# An antibody against a winged helix DNA-binding protein

The surface this antibody Fv covers is a patch of helices, loops and strand on a winged helix DNA-binding protein from a Micrarchaeota archaeon. Exposed tyrosine and valine side chains lie among positively charged lysines and arginines.

Target sequence: MPLSFIRDKPARVLLTLKDSSTPWHLSKIARSTGTTYVYVTKFISELARKGLVAIEAKGKKRLVKLTEKGILVANALDELKKKLE

Starting design: VH: DVQLQESGPSLVKPSQTLSLTCSVTGDSVTDDPWSWIRKFPGNRLEYMGYVDYDGEAYYNPSLKSRISITRDTSKNQYYLDLNSVTTEDTATYYCANVEGEYWGQGTLVTVSA VL: DIVLTQSPATLSVTPGNSVSLSCRASQSVSNYLHWYQQKSHESPRLLIKFANQLMSGIPSRFSGSGSGTDFTLSINSVETEDFGMYFCQQVYDQPVTFGGGTKLEIK

Predicted complex (target, then binder):
């Protein structure tokens, strides 16, 4: 059941990034979350500006990881979703 | 200076496979996700799909069973294959990067007997 | 699929006058809306990304506004080089979709 006060696309992206064992390129994030590449590119840039993710350039690809702050936010979001189910 | 150029046949018979090539210069085909878009008579545009940094593809669900987008990194090219075409597939086909900054000139493909 | 309805289908204008082109989405796309220009015998050209961000090299007489479902492309003091087709594109939800276009023509 979708949570009306929690936006679906942002939540899907943040929760997906909790898997720190996956090398998350922008296109892989889009595929795994069912969102567009353009959406993910813009949203990840916003998250980076807010200090929730780090973008590491590896060659021409951009790898995305949650920062310590990002992990705390993603965990809080996950707990909130669990409590509302 | 990124440039894209479509190539392939301008006439395809119904039930055949439409195959197009996009040649990329000024950038590596592995450095951007690359898409195919078509424009039907009457100015309707359709986003067909793309191939990403890893060679994985996304396809518009309307075309999923008929479409394949692949690439050849050694030739710096990517390709469109559209199976089982009908006259309704007559369109101008464009290659473009996914963000829409670079487009080829487009190639008209007519499907007729 | 998100349907983008552009209006009017054709807009006739005398050079020097200003115009506004409308794009309406069947559901919210936030600000994930792009505008393209396509002149006769040319490929599409990205003018504006994310509703209001003018691309480098595009004249400042072009501007975009709106969010959610209602979007506007404005051209102040239309020049002869501006005539052609204009398309909106949503990049919010799969599949990516385009509007039906507005033809801007000389009056």
């Amino acid at each position: 059941m979708p949570l009306s006060f929690i936006r679906d696309k942002p939540a899907r992206v943040l929760l997906t990034l909790k898997d720190s064992s996956t090398p998350w390129h922008l296109s892989k994030i889009a595929r795994s979350t069912g969102t567009t590449y353009v959406y993910v590119t813009k949203f990840i840039s916003e998250l980076a500006r807010k200090g929730l993710v780090a973008i590491e350039a590896k060659g021409k690809k951009r790898l995305v990881k949650l920062t310590e702050k990002g992990i705390l936010v993603a965990n809080a979001l996950d707990e909130l979703k669990k409590k509302l189910e | 200076d990124v440039q894209l150029q479509e190539s392939g046949p301008s006439l395809v018979k119904p039930s055949q496979t439409l195959s197009l090539t996009c040649s990329v210069t000024g950038d590596s085909v592995t450095d951007d996700p690359w898409s195919w878009i078509r424009k039907f008579p009457g100015n309707r545009l359709e986003y067909m799909g793309y191939v990403d940094y890893d060679g994985e593809a996304y396809y518009n669900p309307s075309l999923k069973s008929r479409i394949s987008i692949t690439r050849d990194t050694s030739k710096n090219q990517y390709y469109l294959d559209l199976n089982s075409v009908t006259t309704e597939d007559t369109a101008t086909y464009y290659c473009a990067n996914v963000e829409g900054e670079y487009w080829g000139q487009g190639t008209l493909v007519t499907v007729s007997a | 699929d998100i349907v983008l309805t552009q209006s009017p289908a054709t807009l006739s204008v005398t050079p020097g006058n200003s115009v506004s082109l409308s794009c309406r989405a069947s559901q919210s796309v936030s600000n994930y809306l792009h505008w393209y220009q396509q002149k006769s015998h040319e490929s599409p050209r990205l003018l504006i990304k994310f509703a209001n961000q003018l691309m480098s090299g595009i004249p400042s007489r072009f501007s975009g506004s709106g969010s959610g479902t209602d979007f506007t492309l404005s051209i102040n003091s239309v020049e002869t080089e501006d005539f052609g087709m204009y398309f909106c594109q949503q990049v919010y939800d799969q599949p990516v979709t385009f509007g039906g276009g507005t033809k801007l023509e000389i009056k």

HC and LC mark the antibody's heavy and light chains, each numbered sequentially, and residues without either label belong to the target. At the start, HC covers S27, R31, Y37, K60 and K61, while LC covers K9, T36, V38, Y39 and K42.

All structures and binding outcomes here are computed predictions, and none has been measured. Each mutant is made from, and compared with, the best design so far.

## 1. HC P33L and HC Y53H

How do these mutations change binding?

Result: They leave predicted binding about as it is, and the starting design stays.

In CDR-H1, leucine rests against Y37 as proline does. In CDR-H2, histidine still meets K61 but gives up tyrosine's packing on S27 and Y37 and its hydrogen bond to Y37. Those contacts may be dispensable, or offset elsewhere.

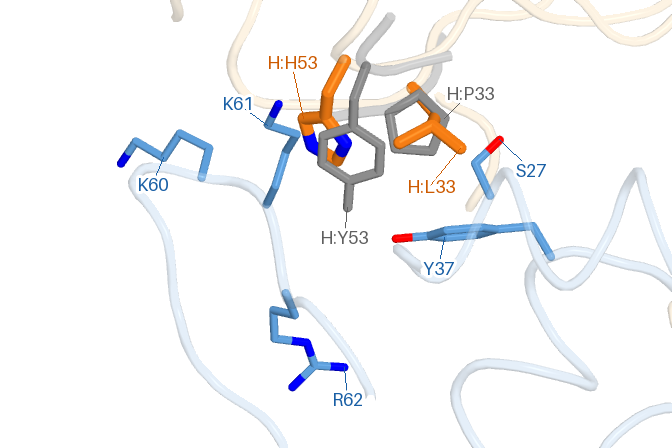
HC P33L and HC Y53H near target S27, Y37 and K61, with old side chains gray, new ones orange and target residues blue. Dashes in these pictures mark polar contacts in a single prediction; the description keeps to bonds found in a majority of the models.

## 2. HC E99Q and LC Y32I

Would this pair be worth keeping?

Result: No, predicted binding declines.

Glutamine in CDR-H3 preserves the contact with Y37. In CDR-L1, tyrosine spans Y39 and K42, whereas the shorter isoleucine reaches only K42. The salt bridges from HC D31 to K60 and HC D54 to K61 also disappear, so several losses could contribute.

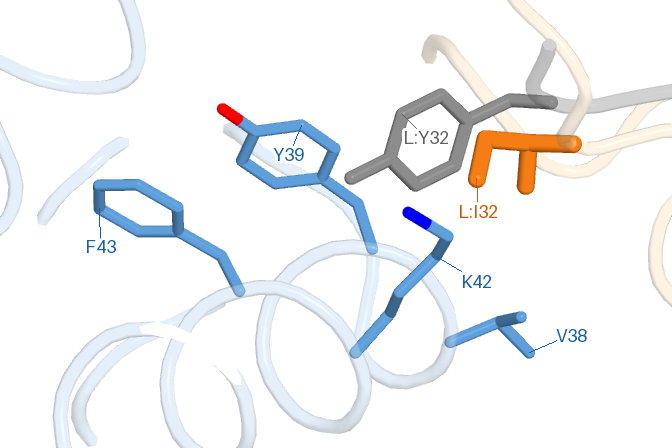
LC Y32I beside target Y39 and K42.

## 3. HC D54M and LC V91T

Is this combination beneficial, detrimental or neutral?

Result: Strongly detrimental in the prediction.

Methionine cannot reproduce the salt bridge between HC D54 and K61, and threonine puts a polar group where LC V91, in CDR-L3, lies against the nonpolar V38. Either could hurt, but the mutant cannot be placed reliably on the target, so its contacts are unknown.

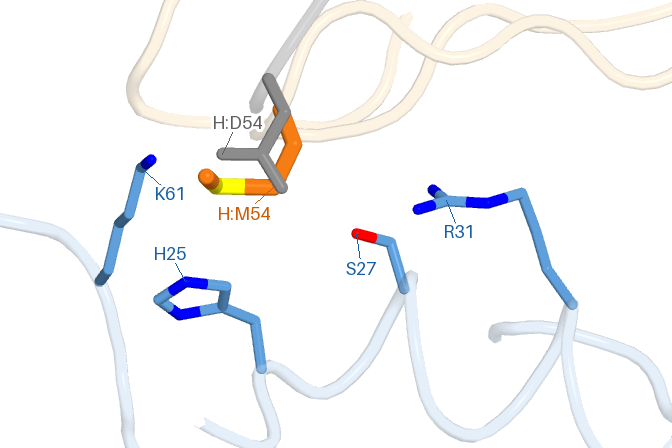
HC D54M, laid onto the earlier design's pose, near target R31 and K61.

## 4. HC Y53D and LC Q94N

What outcome is expected from these mutations?

Result: Probably improved binding, and both are carried forward.

HC D53 trades the ring's contacts for a hydrogen bond to S27 and a backbone hydrogen bond with K61. Its negative charge plausibly suits this basic region. LC N94 stays against T36 and adds a hydrogen bond to the T35 backbone. The gain, which cannot be assigned to either mutation, comes despite losing the bridge from HC D31 to K60.

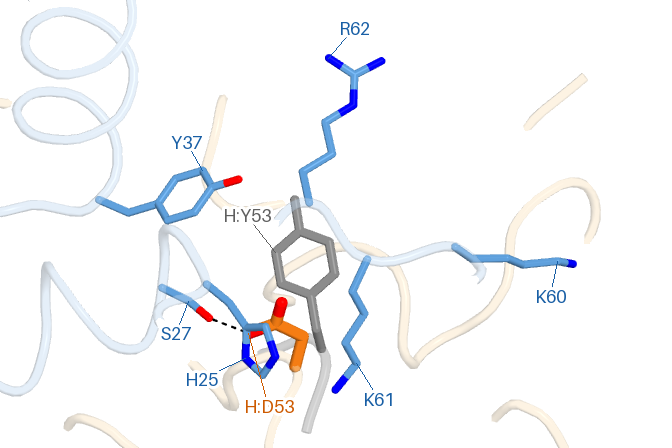
HC Y53D near target S27, Y37 and K61.

## 5. LC V91L and LC N94F

Is this mutant predicted to improve on the best design so far?

Result: No, it is a large step backward.

Leucine retains valine's backbone hydrogen bond to T36 and its packing on V38. Phenylalanine loses asparagine's bond to T35 and only grazes the G34–T36 loop. The ring may fit poorly there, though leucine could share the cost. New contacts, including an HC E56 salt bridge to R31, do not compensate.

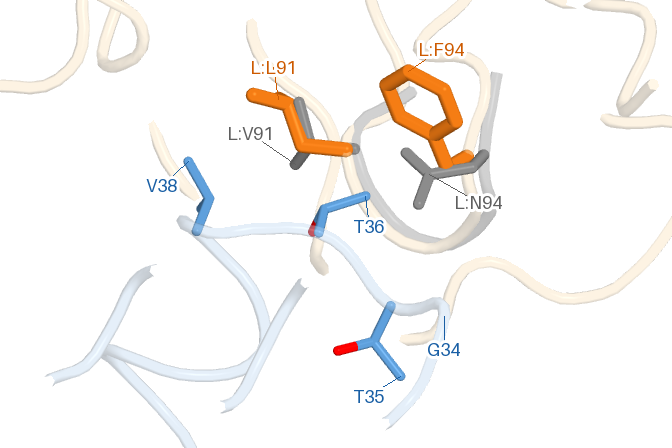
LC V91L and LC N94F near target G34, T35, T36 and V38.

## 6. LC Y32W

Does this mutation tighten or loosen binding?

Result: It loosens it, going by the prediction, and tyrosine stays.

Tryptophan covers Y39 and K42 as tyrosine does, and reaches V38 too. The contacts do not explain the decline, but they show that touching more of the target need not help.

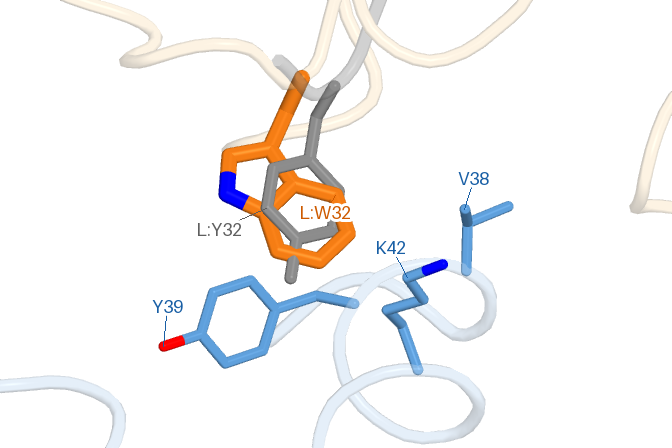
LC Y32W beside target V38, Y39 and K42.

## 7. LC F50Y and LC N94L

What do these substitutions do to binding?

Result: Predicted binding holds about level, and neither is adopted.

Either ring at LC 50, in CDR-L2, lies against V38 and K42. Leucine replaces asparagine's hydrogen bond with packing on T35 and still contacts T36, while HC D54 gains a salt bridge to R31. The bond to T35 therefore seems replaceable in this setting.

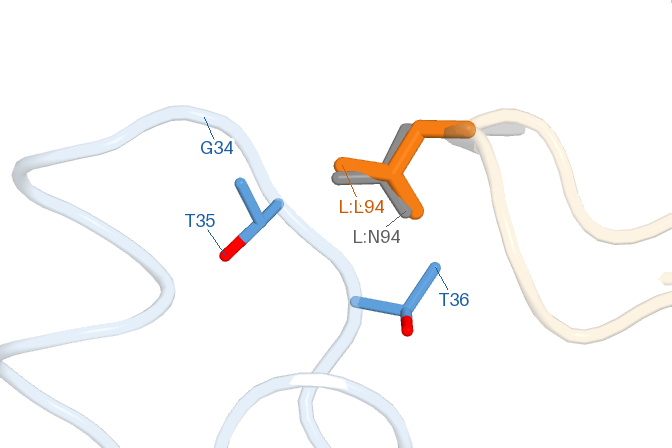
LC N94L along target G34, T35 and T36.

## 8. HC E99K

Would this charge reversal be worth adopting?

Result: Yes, predicted binding improves, and it joins the best design so far.

Glutamate by now only brushes Y37 and T41, and lysine is similarly distant from those residues and V38. The mutation alone accounts for the gain, yet no direct contact explains it. Overall charge is a poor guide here, since the target surface is already positive.

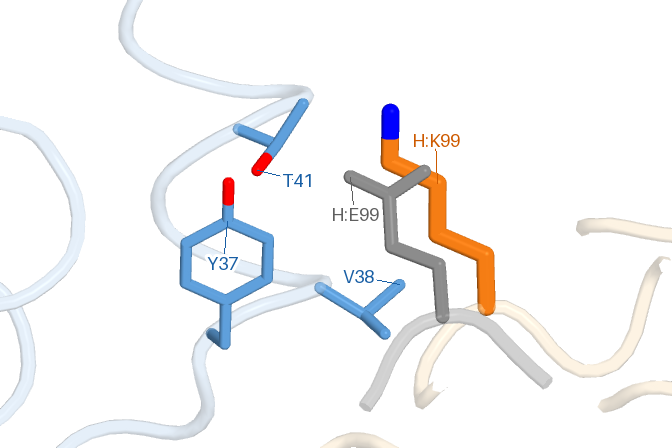
HC E99K near target Y37, V38 and T41.

## 9. LC V91I

Which label fits: beneficial, detrimental or neutral?

Result: Detrimental, as modelled.

Isoleucine keeps both the backbone hydrogen bond to T36 and the packing on V38. Its extra carbon brings no new partner. The position may be sensitive to side-chain shape, although the contacts reveal no cause.

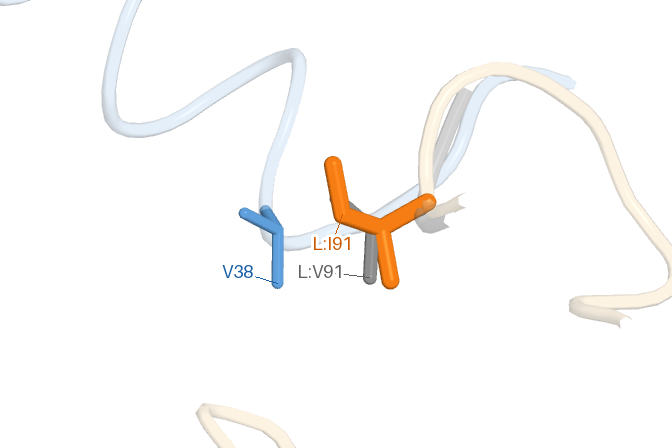
LC V91I beside target V38.

## 10. LC Y92A and LC D93Q

What is the expected effect of this CDR-L3 pair?

Result: Probably diminished binding.

Alanine retains the backbone hydrogen bond to K9 but lacks the ring that lies against K9 and Y39. Neutral glutamine gives up aspartate's salt bridge to K9 and hardly reaches the target. Both changes plausibly weaken the hold on this lysine.

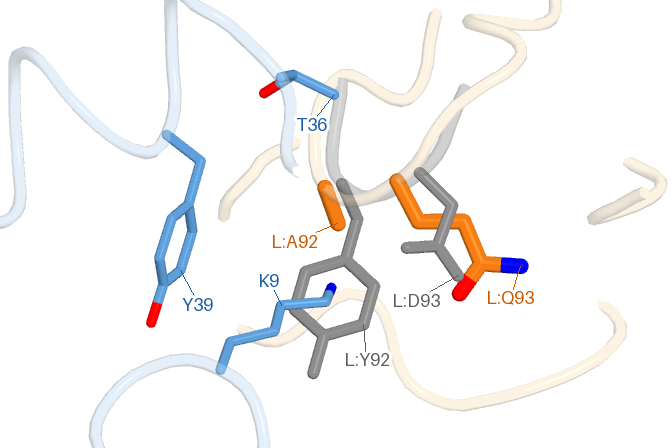
LC Y92A and LC D93Q near target K9, T36 and Y39.

## 11. LC F50L and LC N94R

Does the prediction place this mutant ahead of the best design so far?

Result: No, it falls behind.

Leucine only skims V38 and K42, which phenylalanine covers. Arginine exchanges asparagine's T36 contact for packing on G34 and a hydrogen bond to the T35 backbone. The lost ring may matter, as may the added positive charge. New packing of HC D31 on K60 and HC K99 on Y37 is not enough.

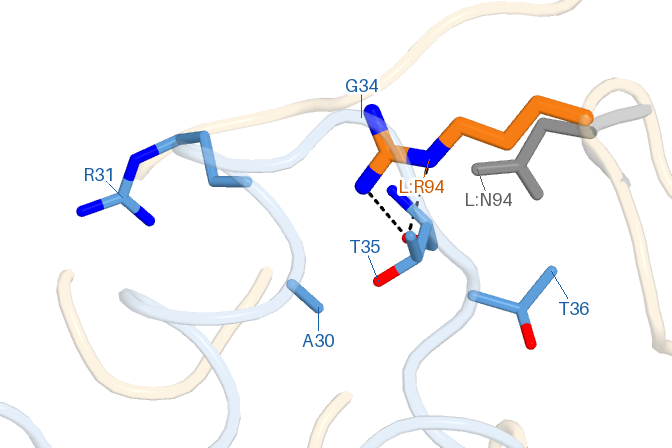
LC N94R near target G34, T35 and T36.

## 12. LC Y92F and LC D93E

Is binding tighter or looser with these mutations?

Result: Seemingly neither in the model, so the existing residues stay.

Phenylalanine still packs against K9 and Y39, though the backbone hydrogen bond to K9 is lost. Glutamate preserves the salt bridge. Together with mutant 10, this suggests that the ring, the charge or both matter more than the exact residues.

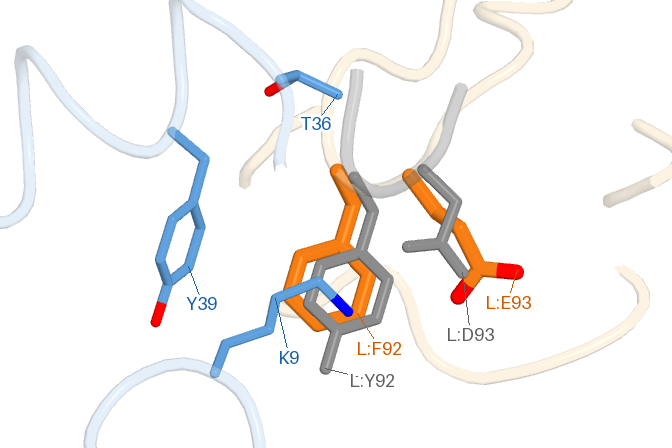
LC Y92F and LC D93E near target K9, T36 and Y39.

## 13. HC Y50L and HC D54Q

How does binding respond to these CDR-H2 changes?

Result: They erode predicted binding.

HC 50 has only marginal contact with Y37 either way. HC D54 hydrogen-bonds to H25 and forms salt bridges with R31 and K61, whereas glutamine merely rests against H25 and K61. The antibody shifts, bringing HC A57 and HC Y58 onto R31 but breaking the HC D52 bridge to it. The missing charge is a plausible cause.

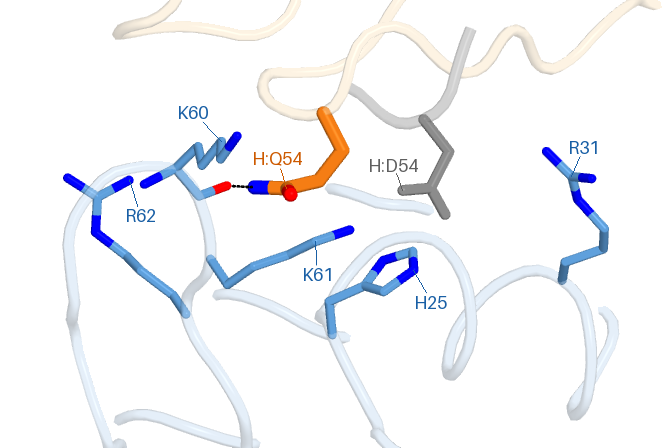
HC D54Q near target H25, R31 and K61.

## 14. HC D52E and LC Y32D

Should these mutations be kept?

Result: No, binding is predicted to weaken.

HC E52 keeps the R31 salt bridge and adds a hydrogen bond to S27. LC D32 pairs with K42 but abandons Y39, as does LC Y92. HC D54 also loses its bonds to H25 and K61. The new polar contacts apparently fail to repay these losses.

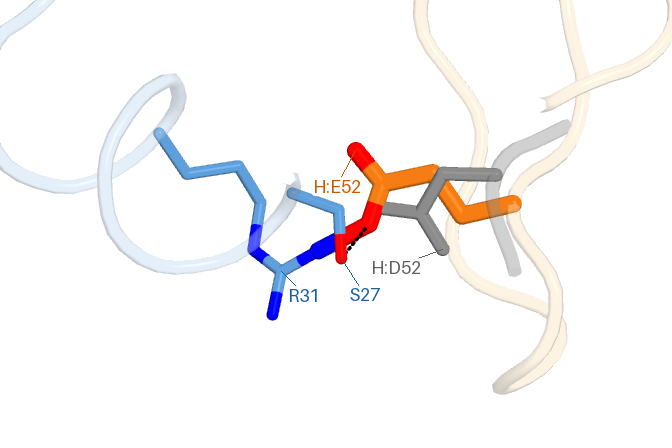
HC D52E beside target S27 and R31.

## 15. HC D53E and LC F50Y

Are these substitutions beneficial, detrimental or neutral?

Result: Detrimental, according to the prediction.

Glutamate keeps the hydrogen bond to S27, and tyrosine keeps the packing on V38 and K42, so the contacts offer no clear explanation. LC F50Y is also in the neutral mutant 7, which hints at the longer acid as the cause without isolating it.

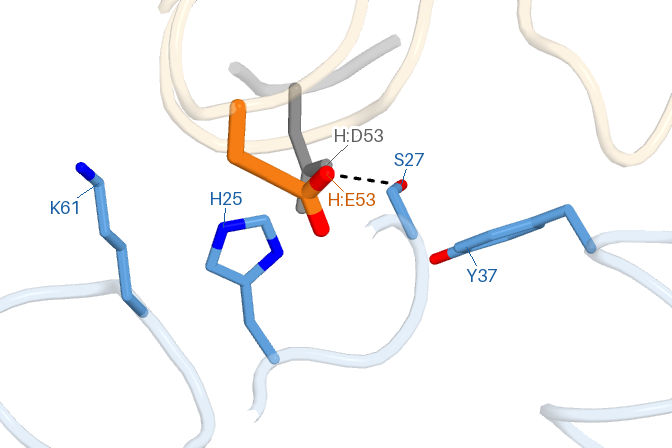
HC D53E near target S27, Y37 and K61.

## 16. HC P33G and LC Y92M

What binding outcome is expected here?

Result: Probably much weaker binding.

Glycine loses proline's packing on Y37 and may make CDR-H1 more flexible. Methionine loses tyrosine's backbone hydrogen bond to K9 and only grazes K9, T36 and Y39. Each chain thus gives up packing against a target tyrosine, which may explain the size of the drop.

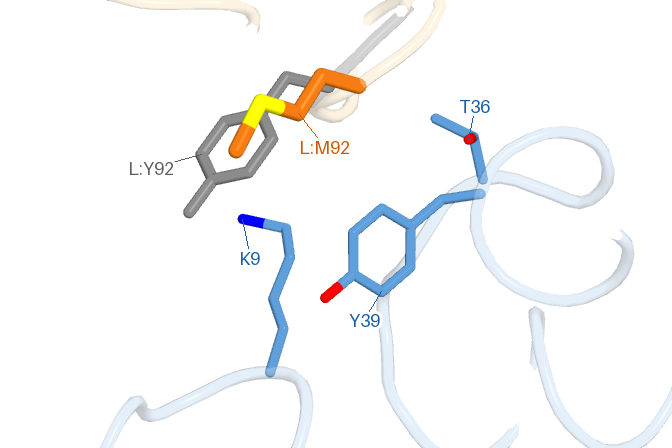
LC Y92M near target K9, T36 and Y39.

## 17. LC H34Y and LC V91W

Is this mutant a predicted improvement on the best design so far?

Result: Yes, and both mutations are kept.

LC 34 stays at the fringe of V38. Tryptophan retains the backbone hydrogen bond to T36 and packs across T36 as well as V38. HC S28 and HC D31 gain backbone hydrogen bonds with K60, and HC T30 meets R62. The broad ring may seat the antibody better, but LC Y34 could contribute indirectly.

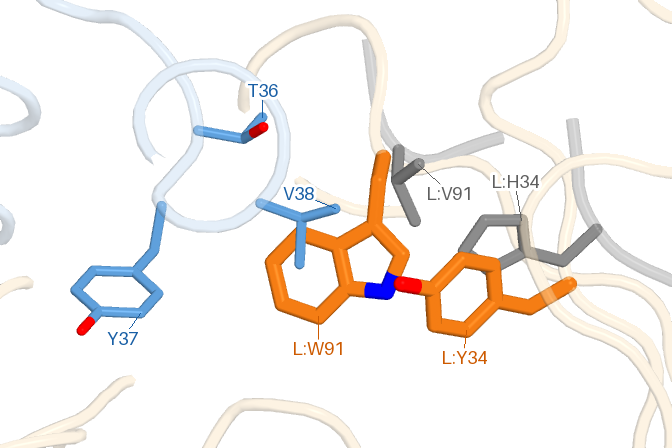
LC V91W and LC H34Y near target T36, Y37 and V38.

## What does this target want from a binder?

The best design overall carries HC Y53D, HC E99K, LC H34Y, LC V91W and LC Q94N. Its interface is modelled with confidence, and its predicted binding is far better than that of the start.

Final design: VH: DVQLQESGPSLVKPSQTLSLTCSVTGDSVTDDPWSWIRKFPGNRLEYMGYVDDDGEAYYNPSLKSRISITRDTSKNQYYLDLNSVTTEDTATYYCANVKGEYWGQGTLVTVSA VL: DIVLTQSPATLSVTPGNSVSLSCRASQSVSNYLYWYQQKSHESPRLLIKFANQLMSGIPSRFSGSGSGTDFTLSINSVETEDFGMYFCQQWYDNPVTFGGGTKLEIK

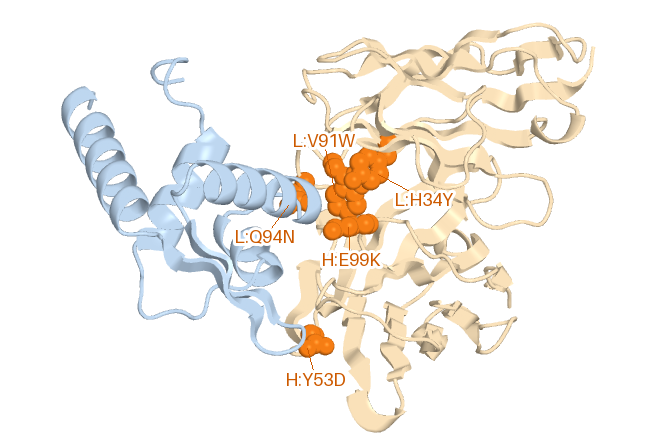
The final complex, with the target pale blue, the binder pale orange and side chains that differ from the start shown as orange spheres.

The predictions favor acids facing the target's basic residues: HC D31 and HC D32 at R62, HC D52 at R31, HC D54 at K61, and aspartate or glutamate at LC 93 for K9. Aspartate is also favored at HC 53, though it has no clear contact in the final model. HC K99 is the unexplained exception, favored although it ends up near the like-charged R62.

Around Y37, V38, Y39 and K42, the predictions favor packing from HC P33 and HC V98, tyrosine at LC 32, aromatic rings at LC 50 and LC 92, and LC W91 together with LC Y34. Asparagine at LC 94 suits the exposed backbone of G34 and T35.

They disfavor isoleucine at LC 91 and tryptophan at LC 32. With less certainty, because the mutations come in pairs, they also argue against removing the charge at HC 54, placing glycine at HC 33, putting phenylalanine or arginine at LC 94, or replacing the rings at LC 32, LC 50 and LC 92 with nonaromatic side chains.